Q: The target is an acyl carrier protein from Streptosporangiales: MSGAQPDGVTVDAVVAVIRRHLAELLVMEPDEIDPDLPLTAYGLDSQSAVSLVAVLEDWSGAPIDAAIVFDRPSVAELAEAAVAAVQGRPAT
The starting binder is a nanobody, numbered sequentially along its chain: QVKLQQSGGGLVQPGGSLRLSCAASESISRNSTLGWYRQAPGNQRELVATIYPGGKLKYADSVKGRFTISRDNAKNTVYLQMNNLEPGDTAVYYCNLINYYGARDEDDYWGQGTQVTVSS

Predicted structure:
């Protein structure tokens, strides 16, 4: 067992992945993204938010319910959902 | 409670310029979104320009290169400089301030609106 294992995935690690992806998408620096703010604070539309969920599914290898994006998640909340999905737990 | 007081606006000929101001009753947080919206009769309110947390700017395609959003932190004021105005810019303009306290906790404030009319 090596690399990004399910038991080794942390919220902070997923936040870093999300921040980097958003920074590229929004033409921002990663440190300009506050993980406690909702994605909509930065003007991210729902199509881009669904695409971000897909990126996290590919990265994690676990399905994530894309309906979470309609609940206006923060970066941290989305990261928590991804960690929960990897560990086989409900996100909420 | 934050209050937003708008000023500026009025009647201008095509090609003219106006500057809208929106003064907040309190200091504006760095975790705030500042925006200008407009609404023409019979249309939904549409975004014109935004300053996001972190300072990034965004403009509607229809106003890019003609309008500039800015802020003066010392005066707690946001501005919209409108140049090369066209009849299609005729609308009531609203400033908007959103203060975020987390993903689920925000306050949303609107100015009273100011009429901009572009006519010959």
């Amino acid at each position: 067992m090596s690399g990004a294992q399910p038991d080794g995935v942390t919220v902070d690690a997923v936040v870093a992945v999300i921040r980097r992806h958003l920074a590229e998408l929004l033409v921002m620096e990663p440190d300009e993204i506050d993980p406690d703010l909702p994605l909509t604070a930065y003007g991210l539309d729902s199509q881009s938010a669904v695409s971000l969920v897909a990126v996290l599914e590919d990265w994690s290898g676990a399905p994530i319910d894309a309906a979470i994006v309609f609940d206006r998640p923060s970066v941290a909340e989305l990261a928590e959902a991804a960690v929960a999905a990897v560990q086989g737990r409900p996100a909420t | 409670q934050v209050k937003l007081q708008q000023s500026g606006g009025g009647l201008v000929q095509p090609g003219g310029s106006l500057r809208l101001s929106c003064a907040a009753s309190e200091s504006i947080s760095r975790n705030s979104t500042l925006g200008w919206y407009r609404q023409a009769p019979g249309n939904q309110r549409e975004l014109v320009a935004t300053i996001y947390p972190g300072g990034k700017l965004k403009y509607a395609d229809s106003v890019k290169g003609r309008f500039t959003i800015s802020r003066d932190n010392a005066k707690n004021t946001v501005y919209l400089q409108m140049n090369n105005l066209e009849p299609g810019d005729t609308a009531v303009y609203y400033c908007n301030l959103i203060n975020y306290y987390g993903a689920r906790d925000e306050d949303d404030y609107w100015g009273q609106g100011t009429q901009v009319t572009v006519s010959s």

A: All structures and effects on binding described here are computed predictions, not laboratory measurements.

Q: How is binding affected by R104Y in the binder's CDR3?

A: Negatively, the model predicts. Arg104 forms salt bridges with the target's Asp71 and Glu77 and hydrogen bonds to the backbone of Asp71 and Arg72. With tyrosine, the binder cannot be placed reliably, so there are no new contacts to interpret. Losing a positive charge beside acidic residues is a plausible cause. The starting design remains the parent.

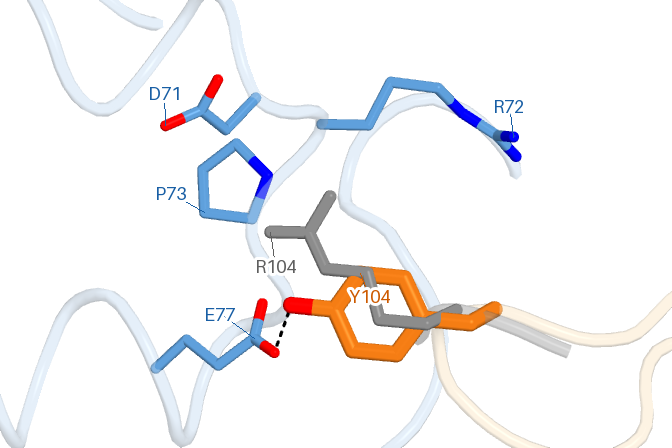
R104Y, with the old side chain gray, the new one orange, and target residues Asp71, Arg72, Pro73 and Glu77 blue. Throughout, dashed lines are the polar contacts of just the one model drawn; the text follows the consensus of the predictions, so the two can differ.

Q: In what direction, if any, would K56R in CDR2 move binding?

A: Upward, by prediction. Lys56 hydrogen bonds to the backbone of the target's Val27. Arginine instead bonds to the backbone of Tyr42 and lies against Leu26 and Met28. Its longer reach and broad, flat tip may let it combine polar and nonpolar contact. This mutant becomes the parent.

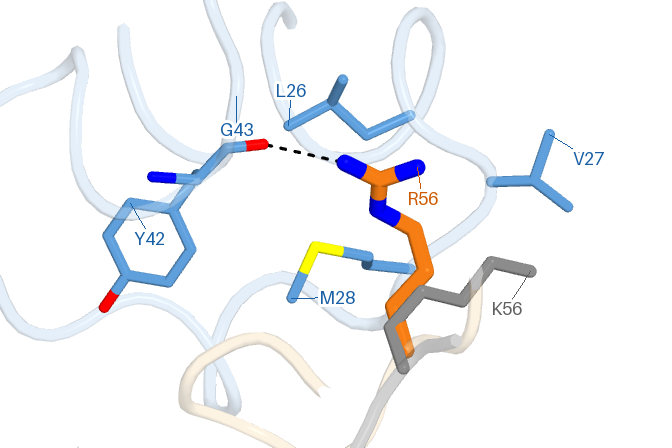
K56R beside target residues Leu26, Val27, Met28, Tyr42 and Gly43.

Q: Is R104I likely to strengthen binding?

A: No, it is predicted to weaken it. Isoleucine only grazes the target's Arg72, giving up arginine's hydrogen bond to Asp71 and salt bridge to Glu77. Elsewhere, binder Thr33 and Ala103 lose their hydrogen bonds to target Ala41 and Asp36, respectively. A branched hydrocarbon seems ill suited to this polar site, and the parent stays.

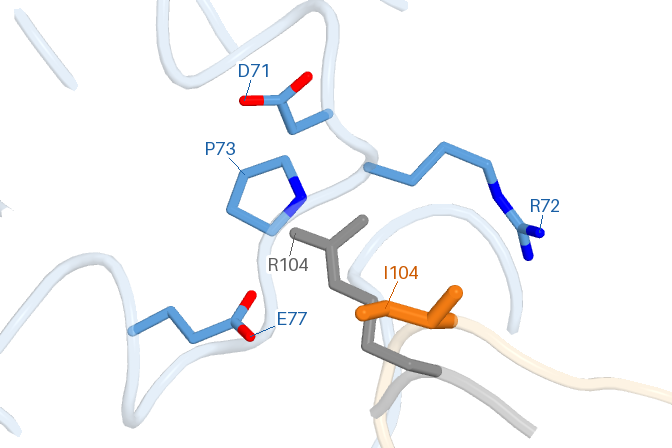
R104I near target residues Asp71, Arg72, Pro73 and Glu77.

Q: How does Y100V in CDR3 affect binding?

A: Very negatively, in the prediction. Tyr100 covers a nonpolar patch formed by the target's Leu37, Pro38 and Ala41. The smaller valine might cover too little of it in this parent, but the mutant yields no trustworthy arrangement of the complex to check that against. It is set aside.

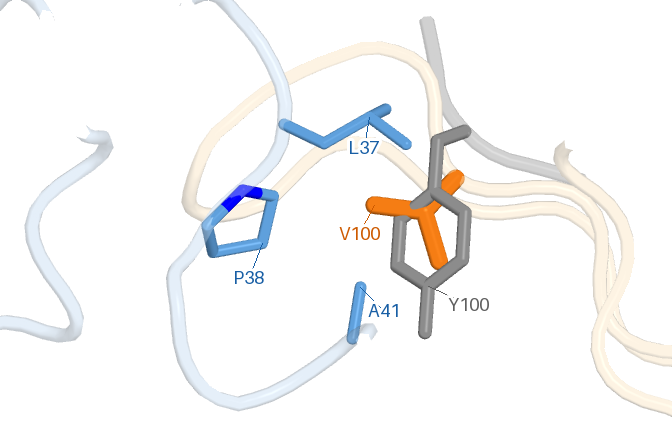
Y100V with target residues Leu37, Pro38 and Ala41.

Q: Which way, if any, would A103S in CDR3 move binding?

A: Neither way; predicted binding stays about level. Serine preserves the bond between Ala103's backbone and that of the target's Asp36, while adding contact with Ser74 and a hydrogen bond to Glu77. That new bond may only repay the cost of pulling the hydroxyl away from water. The parent keeps alanine.

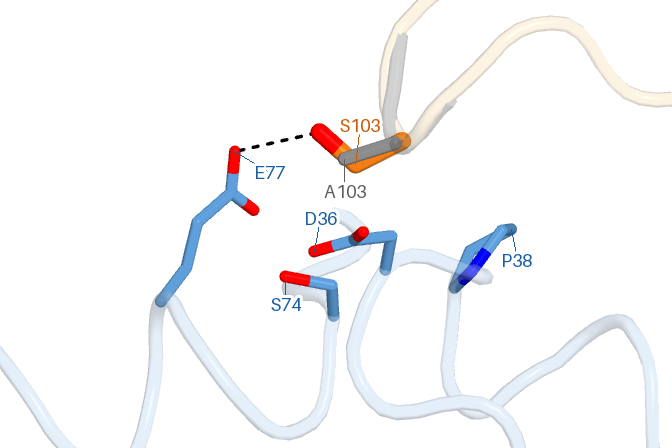
A103S among target residues Asp36, Pro38, Ser74 and Glu77.

Q: Is R56E likely to improve binding?

A: No, it is expected to weaken it greatly. Arginine's contacts with the target's Leu26, Met28 and Tyr42 give way to a faint brush with Leu26 and Val27. Glutamate cannot donate a hydrogen bond to a backbone carbonyl, and its negative charge is probably unwelcome on this acidic target. The parent is unchanged.

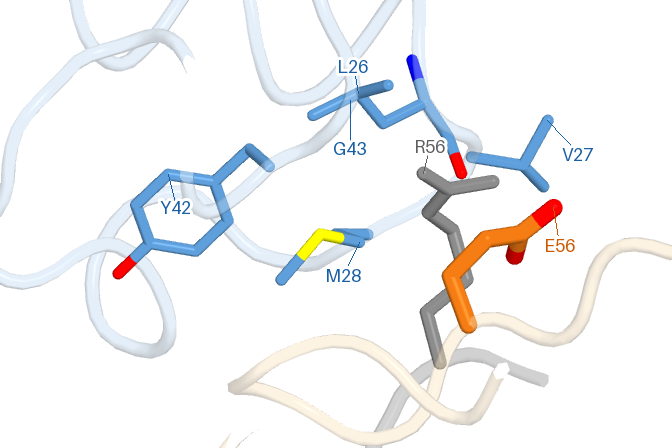
R56E beside target residues Leu26, Val27, Met28, Tyr42 and Gly43.

Q: What does R104S do to binding?

A: It lowers it, according to the model. Serine makes no lasting contact, whereas arginine reaches the target's Asp71 backbone and Glu77 side chain. Polarity alone appears insufficient here; the position probably needs length and positive charge. Arg104 stays.

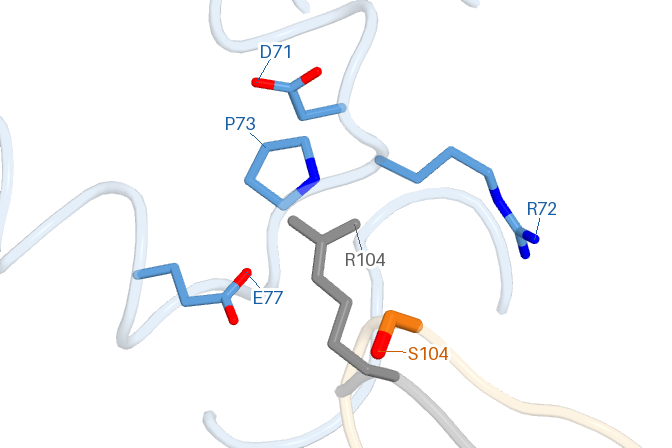
R104S near target residues Asp71, Arg72, Pro73 and Glu77.

Q: In what direction, if any, would P53V in CDR2 shift binding?

A: Upward, as computed. Pro53 rests against the target's Leu37 and Tyr42. Valine keeps those contacts, adds Ala41, and forms a main-chain hydrogen bond with it. Proline lacks a backbone NH, so replacing it may permit that bond while keeping a compact nonpolar side chain.

Nearby, binder Thr33 trades its hydrogen bond to target Ala41 for simple contact, and binder Arg56 loses its bond to target Tyr42. The exchange is apparently worthwhile, and the parent now carries P53V+K56R.

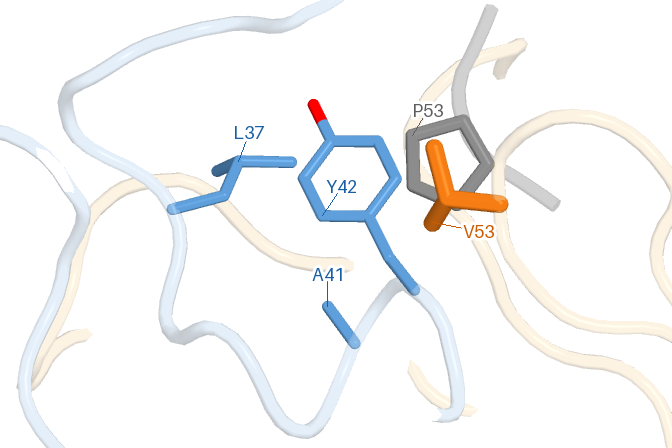
P53V with target residues Leu37, Ala41 and Tyr42.

Q: Is R30N in CDR1 likely to strengthen binding?

A: No, it is predicted to be neutral. Neither arginine nor asparagine holds a steady contact with the target, so there seems little to gain or lose. The mutation is not kept.

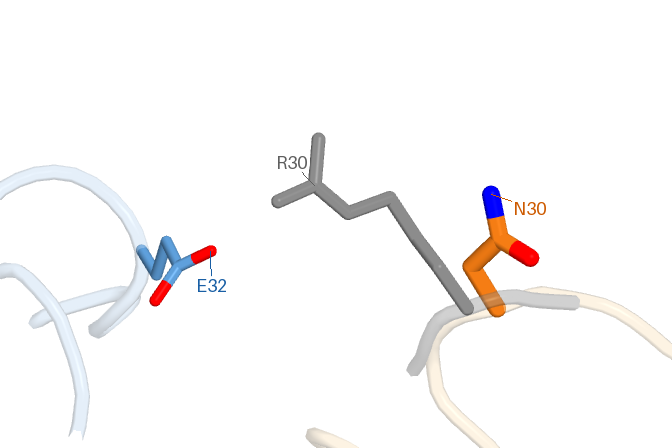
R30N near target residue Glu32.

Q: How is binding affected by N31H+R56K+Y100V?

A: Positively, the model predicts. In CDR1, Asn31 lies against the target's Leu37, while the histidine ring spans both Asp34 and Leu37. Arg56 by now bonds to the backbone of target Gly43; lysine keeps that bond and also nestles against the glycine. Val100 retains target Pro38 and Ala41 but gives up Leu37. The backbone of binder Ala103 also gains a hydrogen bond to target Arg72.

Y100V alone is strongly unfavorable in the earlier parent, so its surroundings seem to matter. Perhaps His31 and Val53 now cover Leu37 well enough to make tyrosine dispensable. No single mutation can take the credit, and all three enter the new parent.

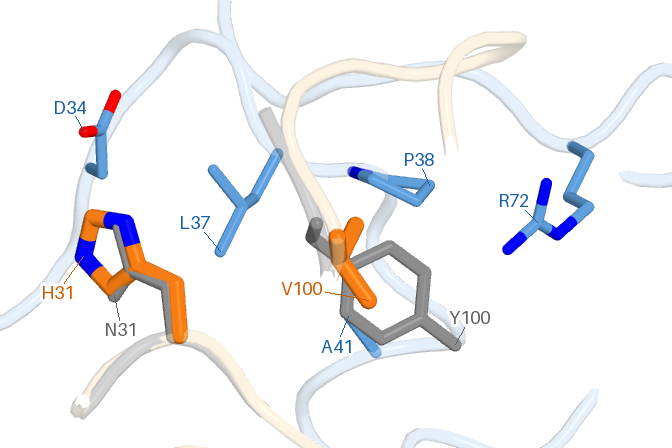
Y100V and N31H with target residues Asp34, Leu37, Pro38, Ala41 and Arg72.

Q: Which way, if any, would R30H+V100I+R104F move binding?

A: Sharply downward, by prediction. His30 loses arginine's glancing contact with the target's Glu32, and Ile100 adds Leu37 to valine's contacts. Phe104 merely skims Asp71, with neither the backbone bond nor the Glu77 salt bridge. Binder Thr33 also leaves target Ala41, and binder Ala103 loses its bond to Asp36. R104F is the likeliest culprit, given the single mutants at that position, though it is not isolated here. The parent stands.

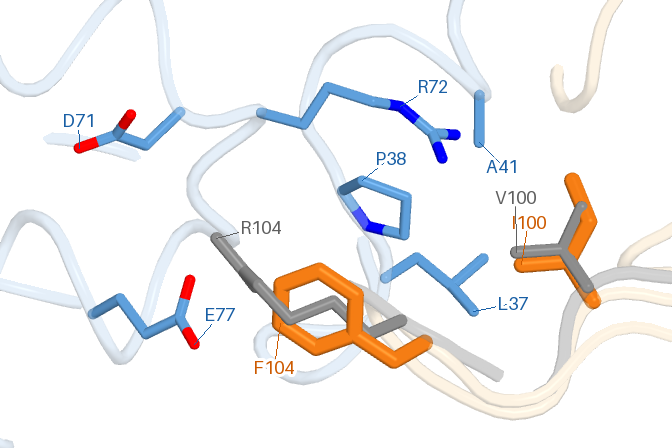
V100I and R104F with target residues Leu37, Pro38, Ala41, Asp71, Arg72 and Glu77.

Q: Is G102A in CDR3 likely to tighten binding?

A: No, computed binding is about the same. Gly102 lightly brushes the target's Asp36 and Pro38, and alanine adds only an equally faint touch of Leu37. The methyl group seems to fit without burying much surface. Glycine is retained.

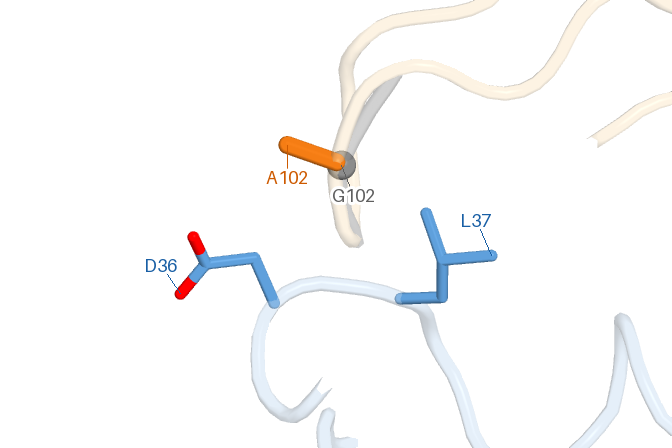
G102A beside target residues Asp36 and Leu37.

Q: How does Y52F+V100M+R104K affect binding?

A: Very negatively, in the model. In CDR2, Phe52 sits against the target's Ala41, Tyr42 and Gly43 just as tyrosine does, and Met100 keeps valine's contacts with Pro38 and Ala41. Lys104 preserves the Glu77 salt bridge, although its backbone partner shifts from Asp71 to Arg72.

These modest differences do not explain so large a drop. Arginine's geometry, tyrosine's hydroxyl or methionine's flexibility could each matter. None of the mutations is carried forward.

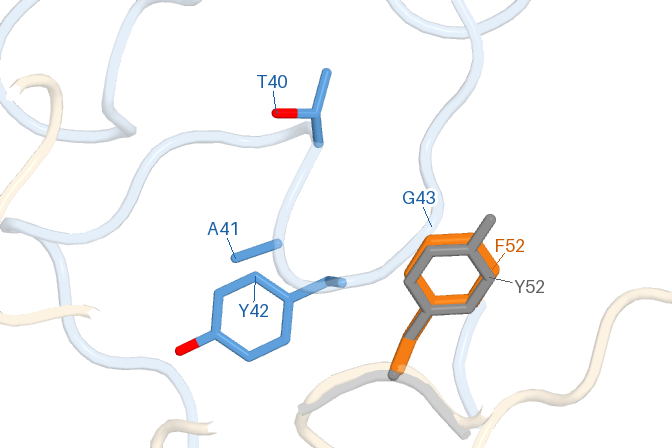
Y52F with target residues Thr40, Ala41, Tyr42 and Gly43.

Q: In what direction, if any, would V100I alone move binding?

A: In none; it is predicted to stay put. Isoleucine meets the target's Pro38 and Ala41 as valine does, though binder Thr33 loses contact with Ala41. Either branched side chain appears adequate, which also suggests that V100I is not the main problem in R30H+V100I+R104F. The parent keeps valine.

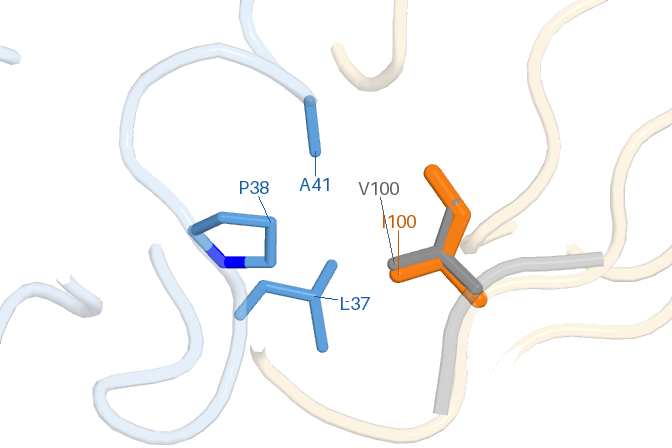
V100I with target residues Leu37, Pro38 and Ala41.

Q: Is Y52F+R104Y+E106A likely to strengthen binding?

A: No, it is predicted to weaken it severely. Phe52 again preserves tyrosine's contacts. In CDR3, however, Tyr104 only grazes the target's Asp71 and has no bridge to Glu77, while Ala106 gives up glutamate's salt bridge with target Arg72. Binder Ala103 loses its backbone bonds to Asp36 and Arg72 too. Removing the complementary charges plausibly loosens the whole loop, but the individual costs cannot be separated. The mutant is dropped.

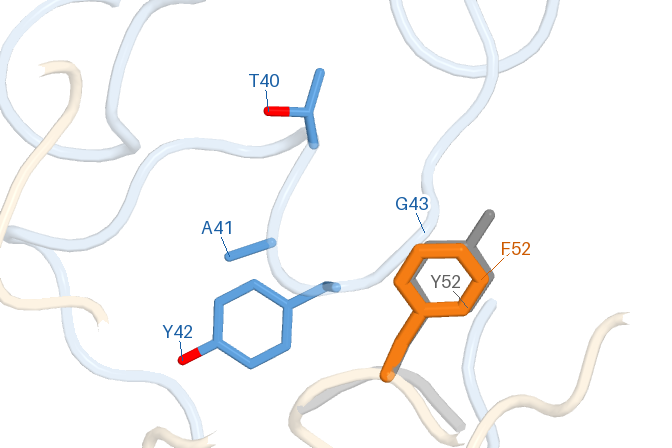
Y52F beside target residues Thr40, Ala41, Tyr42 and Gly43.

Q: How is binding affected by D108E in CDR3?

A: It isn't, really, as far as the model can tell. Neither side chain engages the target consistently, and the charge is the same. Asp108 stays.

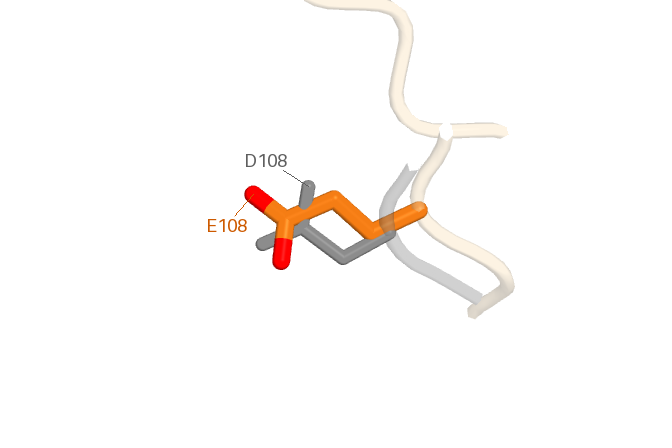
D108E, with no target residue close enough to be drawn.

Q: Which way, if any, would A103L move binding?

A: Steeply downward, by prediction. Leucine keeps the main-chain bond to the target's Asp36 and gains contact with Pro38 and Pro73, but the bond to Arg72 disappears. Neighboring binder Arg104 also loses its hold on both Asp71 and Glu77. Since the small serine is tolerated in an earlier parent, leucine's bulk probably pushes the loop out of position, costing more than the added nonpolar contact returns. Alanine remains.

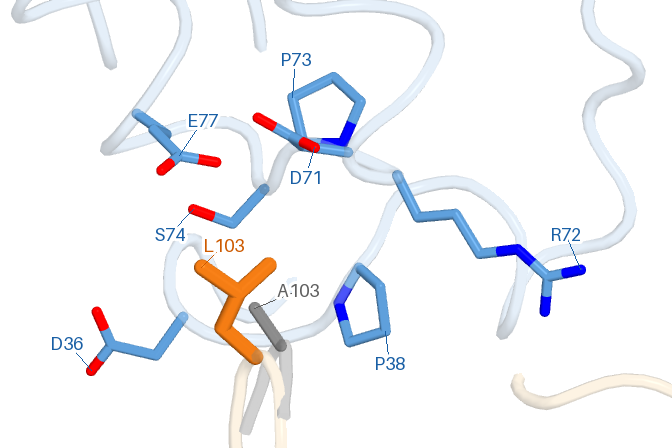
A103L among target residues Asp36, Pro38, Asp71, Arg72, Pro73, Ser74 and Glu77.

Q: Which design comes out best overall?

A: The one carrying N31H+P53V+Y100V, with position 56 back at its original lysine. Its predicted binding is far better than that of the starting design, and its interface is modelled with confidence. Its sequence is: QVKLQQSGGGLVQPGGSLRLSCAASESISRHSTLGWYRQAPGNQRELVATIYVGGKLKYADSVKGRFTISRDNAKNTVYLQMNNLEPGDTAVYYCNLINVYGARDEDDYWGQGTQVTVSS

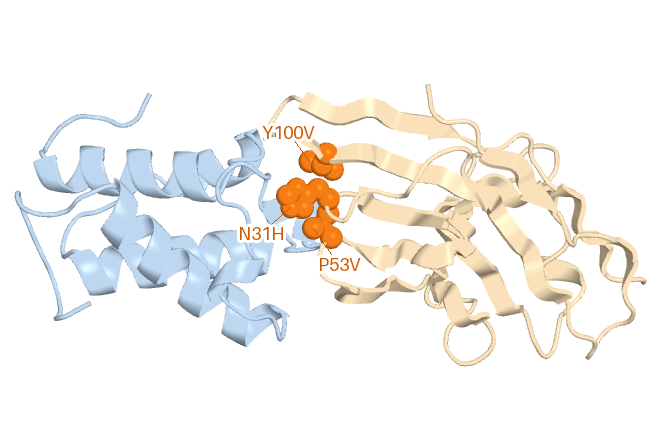
The final complex, with the target pale blue, the binder pale orange, and side chains that differ from the start as orange spheres.

Q: What does this target want from a binder?

A: The predictions favor close coverage of the target's Leu37, Pro38, Ala41 and Tyr42. The binder supplies it with His31, Thr33, the aromatic ring of Tyr52, and Val53, which combines nonpolar contact with a backbone hydrogen bond. At position 100, valine or isoleucine serves alongside His31, Val53 and Lys56, although valine fares badly without them. Position 56 favors a long, positive hydrogen bond donor, lysine or arginine, that can reach the target's backbone.

They also favor a charge-matched CDR3: Arg104 reaching target Asp71 and Glu77, Glu106 paired with target Arg72, and a small residue at 103 whose backbone meets target Asp36. The cases for His31, Thr33, Tyr52 and Glu106 are less certain, since none is varied alone. The single mutations at binder positions 30, 102 and 108 make little difference. What the predictions disfavor is negative charge at 56, bulk at 103, and replacing Arg104.